# Swapping side chains on a nanobody against 4a-hydroxytetrahydrobiopterin dehydratase

The target is 4a-hydroxytetrahydrobiopterin dehydratase from Candidatus Amesbacteria.

Target sequence: MVDDWKPEKGKLVRELILEDFDAAVKLVNRIAVIAGELDHHPDIRIYDYKKLRIELYSHKEKRVTEKDWELAQRIEELLQFNGGQVKA

Starting nanobody, numbered sequentially along its chain: QVQLQESGGGLVQPGGSLRLSCAASGRTFNIRLSSWFRQAPGKEREFVAVAKKRDGRTFYADSVQGRFTVSRDDAKNTVYLQMNSLKPEDTAVYYCAIFIQYGGGRITSYWGQGTQVTVSA

Folding the sequences together gives this model.
Amino acid sequence: MVDDWKPEKGKLVRELILEDFDAAVKLVNRIAVIAGELDHHPDIRIYDYKKLRIELYSHKEKRVTEKDWELAQRIEELLQFNGGQVKA
Amino acid sequence: QVQLQESGGGLVQPGGSLRLSCAASGRTFNIRLSSWFRQAPGKEREFVAVAKKRDGRTFYADSVQGRFTVSRDDAKNTVYLQMNSLKPEDTAVYYCAIFIQYGGGRITSYWGQGTQVTVSA
């Protein structure tokens, strides 16, 4: 849900637990398409085999902007359509 | 459709306080996030604060943490921003924004017209 995105230490953060590593990689690739369309790119970390941490902020502004929230909105819509498991 | 109207901006001295209001009207029952952004001249619009409908939790940009408080009055469909200990760098046009998420997963944002806050000695 869009309200699962949390402002944290100058960044906008989403944590996910997916089914496996392959699912995490596939999701990252779909996020990359959205990031390219918006010309705004997240920091992404796959860790503990199936966990995904997404961090958004403007490197130029060194803070969270409306562009970060736009990217979060687009990623969240992707998550809802793919039925991926979402950290509460 | 949702309409947003900000109010409460103005001129204030450093160290002073202001309270901004954002009244929402229209189809407001699907609101998930009520938030404030601001834009200083020559800069991108930056995140300031957000209140979550589901659990009432609030989050702030680092630059305003401890000085600003976002709150909601659901009966009036109004979100507030209490700004204390104001600094010249808080000078900006302040915008409220809401995020609505429908049952099909679609997310729509609505933005107000903005209210000017000027902090000057």

All structures and binding effects here are computed rather than measured, and they may be mistaken.

## Candidate 1: G105T and R106L

Swapping G105T and R106L together in the nanobody's CDR3 leaves predicted binding about the same. Before, G105 only grazes target E77 and Q80, and R106 grazes E77. The new residues keep those faint contacts, and T105 also brushes target F81. Both positions seem too peripheral here to matter much. The starting design remains the parent, the best design so far and the base for the next swap.

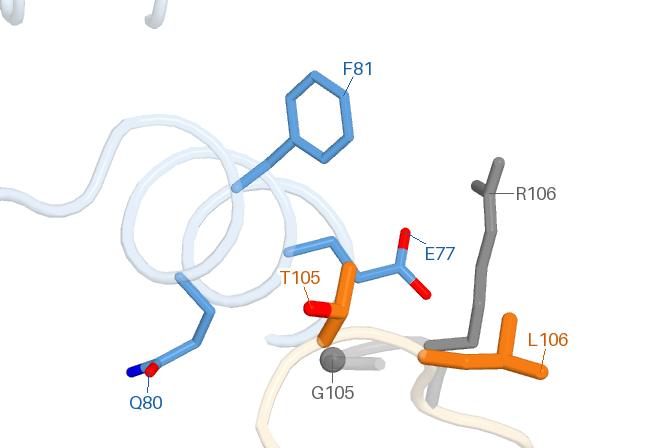
G105T and R106L near target E77, Q80 and F81, with old side chains in gray, new ones in orange and target residues in blue. In every panel, a dashed line is a polar contact in that particular model; the description keeps to bonds found in a majority of the models.

## Candidate 2: K52N and Q101T

The combination of K52N in CDR2 and Q101T in CDR3 is predicted to weaken binding sharply. In the parent, K52 lies against target D3 and hydrogen-bonds to its backbone, while Q101 rests on target M1 and bonds to the backbone of V2. The candidate has no reliable placement on the target. Both replacements are shorter and may fail to reach that backbone, though this pair cannot separate their effects. Neither is kept.

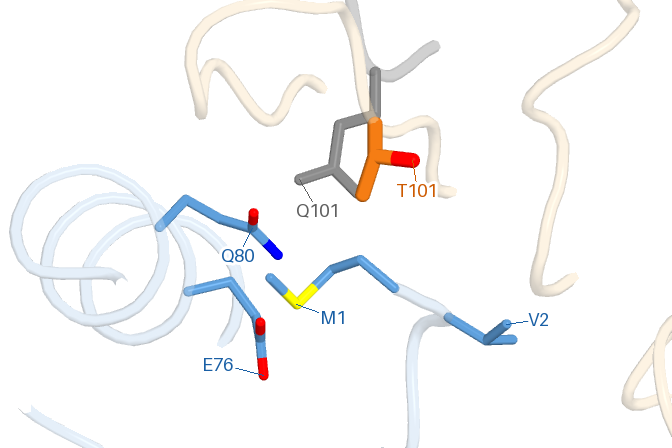
Q101T with target M1, V2, E76 and Q80.

## Candidate 3: V50Y

V50Y, in CDR2, is strongly disfavored by the calculation. The parent's valine makes a compact hydrophobic contact with target P7. Tyrosine brings a much larger ring and a polar hydroxyl, but the resulting complex is too uncertain to show where they go, so the contacts offer no explanation. The parent is unchanged.

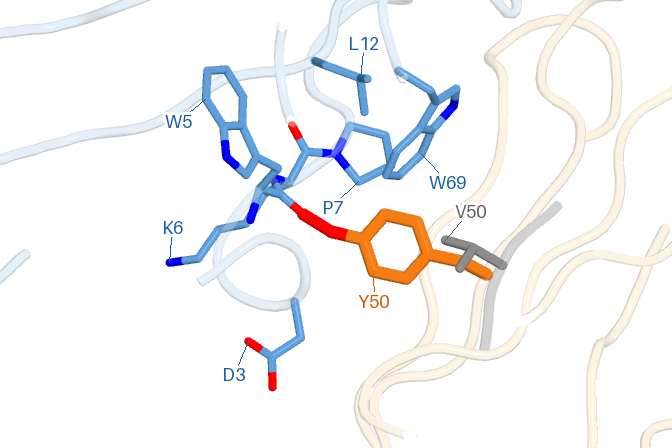
V50Y among target D3, W5, K6, P7, L12 and W69.

## Candidate 4: K52R

With K52R in CDR2, the modelled interface deteriorates severely. Arginine retains the positive charge that suits target D3, and in principle it could donate the same hydrogen bond to that residue's backbone. Yet no dependable bound arrangement emerges, and the old contacts do not say why such a conservative swap costs so much. The parent keeps its lysine.

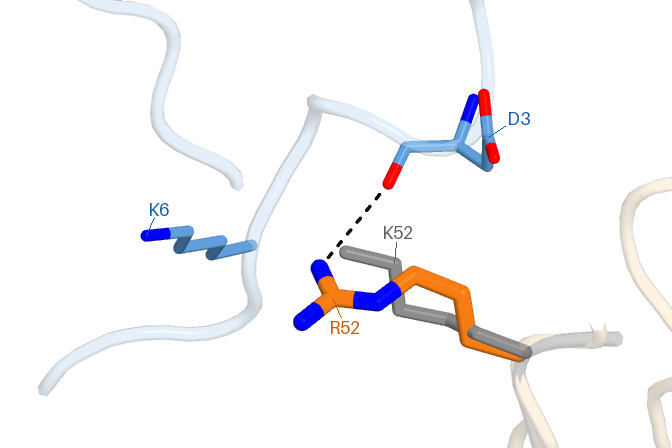
K52R beside target D3 and K6.

## Candidate 5: L33W

The CDR1 swap L33W is predicted to destabilize the complex greatly. Leucine nestles against target V2, D3 and W69, bridging the target's N-terminal segment and its helix. With tryptophan, the nanobody cannot be placed with confidence. A plausible reading is that a space suited to leucine cannot hold a rigid double ring. L33 stays.

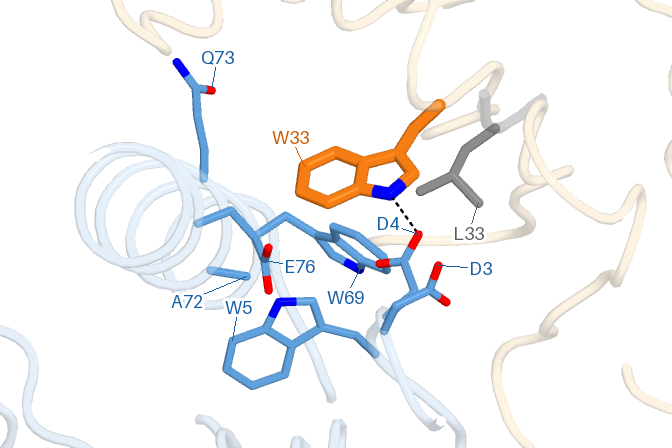
L33W with target D3, D4, W5, W69, A72, Q73 and E76.

## Candidate 6: Q101T

On its own, Q101T is predicted to weaken binding by a wide margin. The parent's contact with target M1 and hydrogen bond to the V2 backbone give way to an unresolved complex. Threonine is polar too, but it is short and branched, so it probably lacks glutamine's reach. This swap would be enough to account for candidate 2, leaving the effect of K52N unknown. It is dropped.

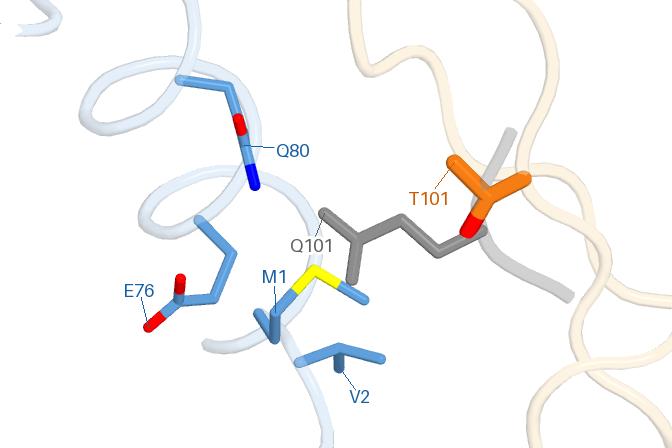
Q101T next to target M1, V2, E76 and Q80.

## Candidate 7: V50Y and S109K

When V50Y is paired with S109K in CDR3, the modelled interface improves. Y50 keeps valine's contact with target P7, reaches W69 and hydrogen-bonds to the backbone of W5. That chemistry suits tyrosine, whose ring can lie against proline and tryptophan while its hydroxyl finds a polar partner. S109 only skims target Q73, and K109 skims both Q73 and the acidic E70.

Elsewhere, nanobody E44 gains a hydrogen bond to target T65, F99 gains contact with target V2, and R106 forms a salt bridge with target E77. Nanobody R54 loses its salt bridge to target D4.

Only S109K distinguishes this design from candidate 3, but its light contacts do not explain the reversal, and it is untested without Y50. The gain belongs to the pair, and both swaps enter the new parent.

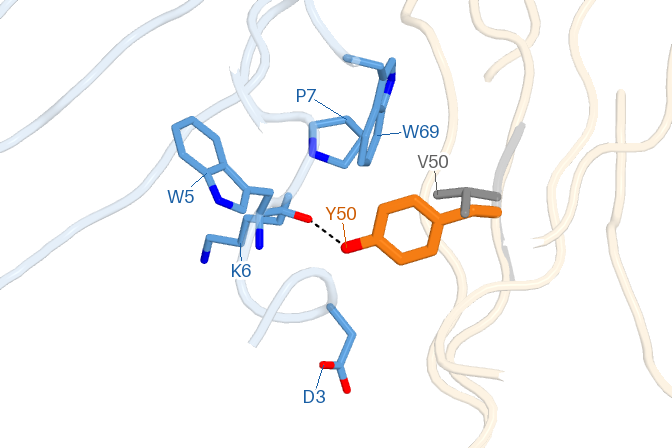
V50Y with target D3, W5, K6, P7 and W69.

## Candidate 8: I31T

I31T, in CDR1, is favored by the calculation. Neither residue makes lasting contact with the target, and the one change at the interface is the loss of the salt bridge between nanobody R106 and target E77. The contacts therefore do not explain the gain, although an indirect effect on the loop carrying R32 and L33 is conceivable. T31 is carried forward.

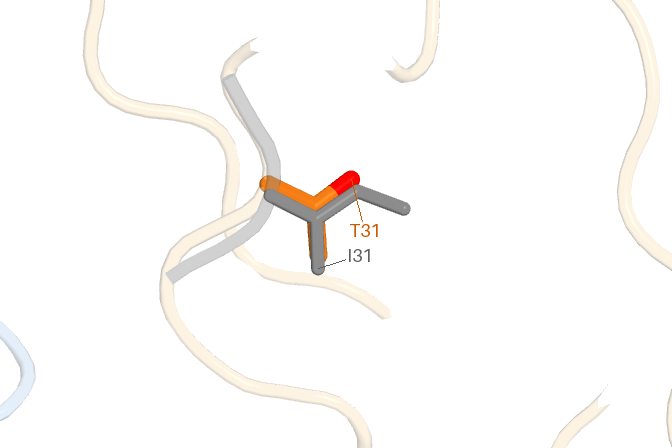
I31T, with no target residue near enough to draw.

## Candidate 9: K52Y

K52Y makes the modelled interface deteriorate drastically. Lysine offers target D3 a flexible, positively charged side chain that bonds to its backbone, whereas the tyrosine variant finds no convincing position. Losing the charge beside an acidic stretch could be responsible, as could the stiff ring. The swap is discarded.

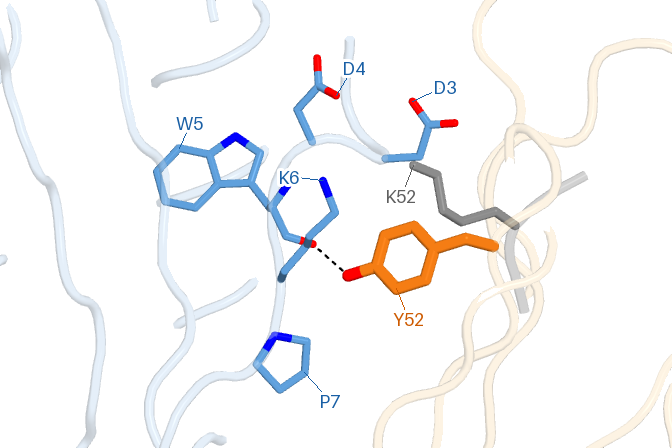
K52Y alongside target D3, D4, W5, K6 and P7.

## Candidate 10: F99V

In CDR3, F99V is predicted to destabilize the complex substantially. The parent's phenylalanine spans target V2 and W69, and the valine variant yields no trustworthy structure of the complex. Valine is still hydrophobic, which suggests that this spot also needs the size or flat face of an aromatic ring. The parent retains F99.

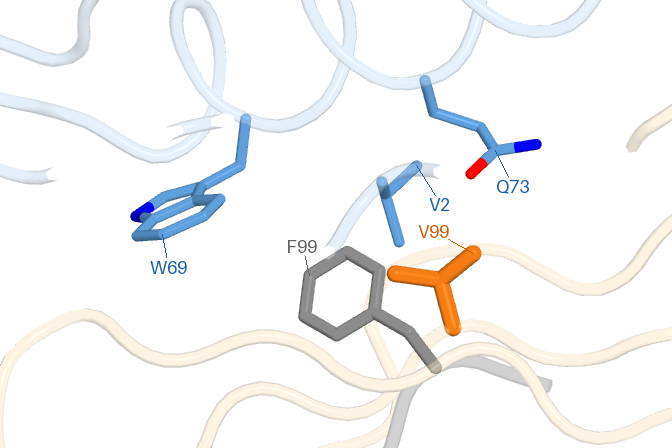
F99V facing target V2, W69 and Q73.

## Candidate 11: K53R

The calculation is essentially indifferent to K53R. Although this CDR2 position sits between nanobody K52 and R54, which both engage target D3, neither lysine nor arginine here holds a contact with the target. The charge is also preserved, so there seems little to gain or lose. The parent stays as it is.

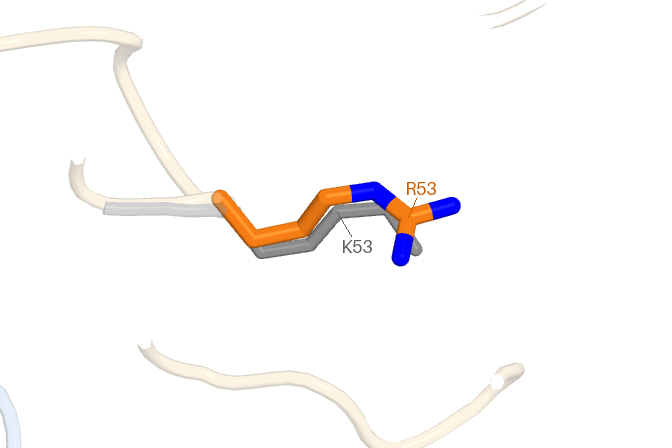
K53R, with no target residue within drawing range.

## Candidate 12: I107Y

The CDR3 swap I107Y is predicted to weaken binding. Isoleucine fits against target V2, Q73, E76 and E77, while its backbone hydrogen-bonds to Q73 and E77. Tyrosine preserves those bonds and adds one to the backbone of target V2, but gives up the packing against E76 and E77.

Meanwhile, nanobody Q101 loses its own bond to the V2 backbone. The tyrosine appears to take over an existing hydrogen bond at the price of a poorer fit along the helix. I107 is retained.

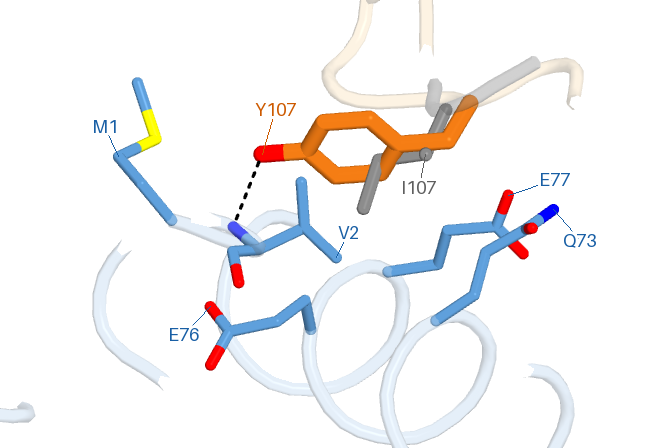
I107Y with target M1, V2, Q73, E76 and E77.

## Candidate 13: R32P

R32P, in CDR1, is heavily disfavored by the calculation. Arginine runs along target M1, V2 and D3 and forms a salt bridge with D3. With proline, the binding mode is left uncertain. Proline removes both reach and charge and also constrains the backbone, and any of these changes could matter. The swap is not adopted.

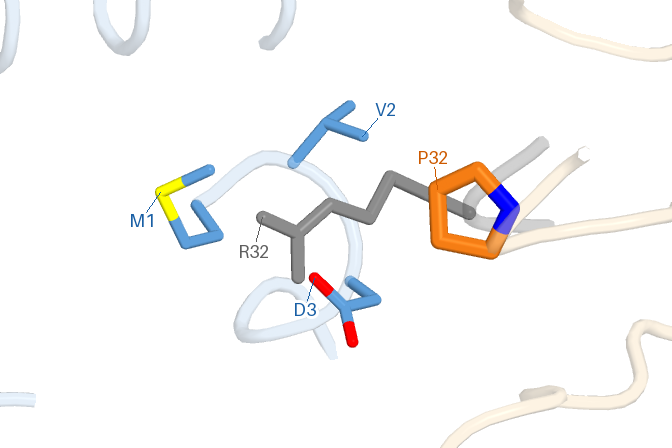
R32P overlaid on the parent's pose, near target M1, V2 and D3.

## Candidate 14: F99G

The modelled interface deteriorates steeply with F99G. Glycine leaves no side chain to cover target V2 and W69, and no well-defined complex results. It may loosen CDR3 as well, but since valine also fares badly here, loss of the ring's packing is the simpler shared explanation. F99 stays in place.

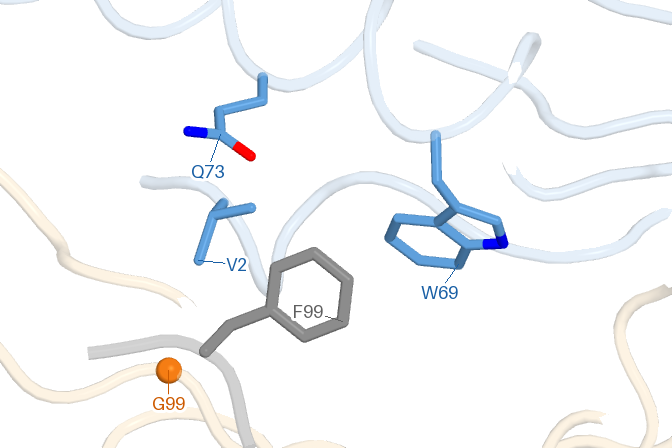
F99G overlaid on the parent's pose, with target V2, W69 and Q73.

## Candidate 15: K52R

Made on the current parent, K52R is predicted to strengthen binding. Arginine does what lysine did, lying against target D3 and hydrogen-bonding to its backbone. Its broader charged tip might offer better geometry, but the contacts reveal no clear cause.

The same swap is strongly disfavored in candidate 4, which lacks I31T, V50Y and S109K. Its computed effect thus seems to depend on the surrounding sequence. This candidate becomes the parent.

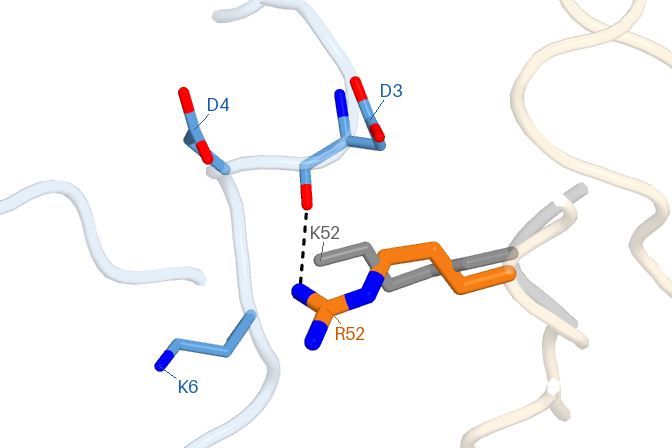
K52R beside target D3, D4 and K6.

## Candidate 16: Y50D and R52Y

Together, the CDR2 swaps Y50D and R52Y are predicted to destabilize the complex severely. In the parent, Y50 covers target P7 and W69 and bonds to the W5 backbone, while R52 holds target D3. The candidate has no credible docked arrangement.

Aspartate would put a negative charge against a largely nonpolar patch, and tyrosine at 52 is already disfavored in candidate 9. Either or both could contribute, and neither is kept.

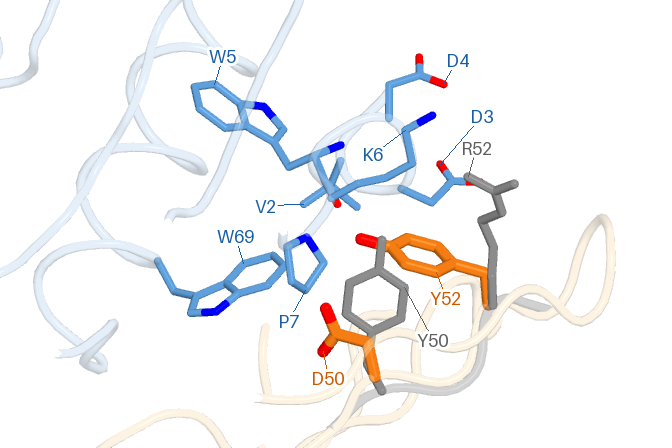
Y50D and R52Y overlaid on the parent's pose, with target V2 through P7 and W69.

## Candidate 17: K53R

Trying K53R with arginine now at 52 leaves the modelled interface about as good as before. Position 53 again has no persistent partner on the target with either side chain, consistent with a minor role in recognition. The parent keeps K53.

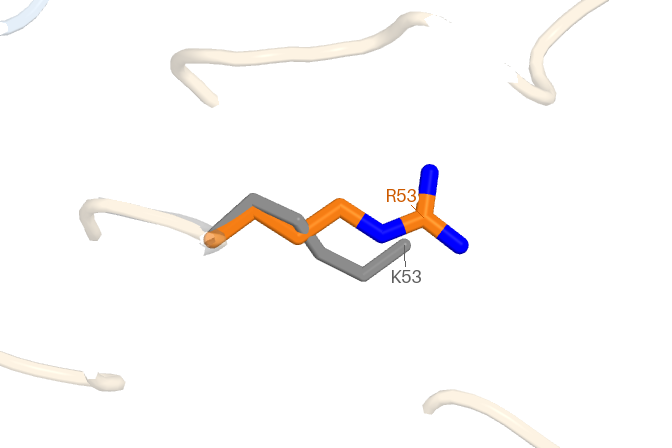
K53R, with no target residue close enough to appear.

## Candidate 18: G103P

G103P, in CDR3, has no appreciable effect on predicted binding. Neither glycine nor proline settles against the target. This part of the loop apparently tolerates a stiffer backbone without benefiting from it, so the swap is not carried forward.

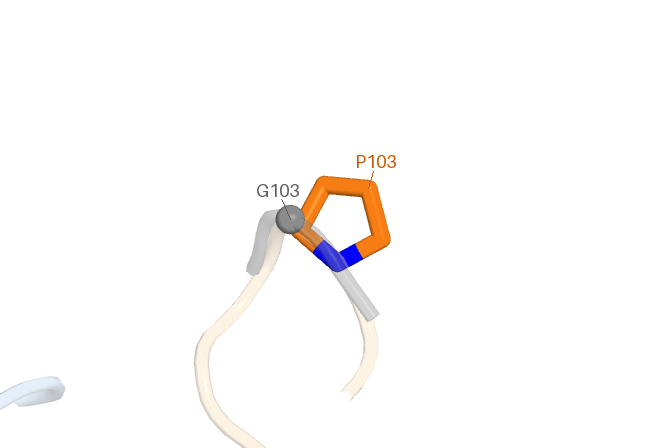
G103P, with no target residue nearby to show.

## The final design: I31T, V50Y, K52R and S109K

The best design overall is candidate 15. The calculation favors it strongly over the starting nanobody, and its interface is predicted with confidence.

Final sequence: QVQLQESGGGLVQPGGSLRLSCAASGRTFNTRLSSWFRQAPGKEREFVAYARKRDGRTFYADSVQGRFTVSRDDAKNTVYLQMNSLKPEDTAVYYCAIFIQYGGGRITKYWGQGTQVTVSA

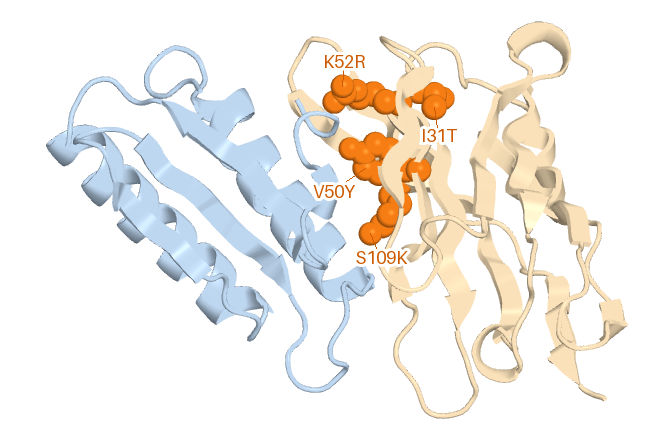
The whole final complex, with the target in pale blue, the nanobody in pale orange and the side chains of I31T, V50Y, K52R and S109K as orange spheres.

## What this target wants from a binder

The predictions favor long polar side chains along the target's N-terminal segment. Nanobody R32, R52 and R54 gather around the acidic target D3, while R52 and Q101 hydrogen-bond to the target's backbone. Position 52 does best with a positive charge, though the choice between lysine and arginine depends on the rest of the design.

Around target V2, P7 and W69, they favor hydrophobic side chains of well-matched size: leucine at nanobody position 33, phenylalanine at 99 and, toward the helix, isoleucine at 107. Tyrosine at 50 adds packing and a bond to the target's backbone, but it is favored when introduced with S109K and disfavored alone. Threonine at 31 is favored without any steady contact.

The framework also carries part of the modelled interface, although no swap tests it. Nanobody F37 and F47 meet target W69, and nanobody E44, R45 and E46 form salt bridges with target K67, E66 and R63, respectively.

The calculations argue against shrinking nanobody F99 or Q101, putting large aromatics at 33, 52 or 107, and placing proline at 32. The swaps tried at 53, 103, 105 and 106 make little predicted difference. A swap disfavored in one parent can still be worth revisiting once other positions have changed.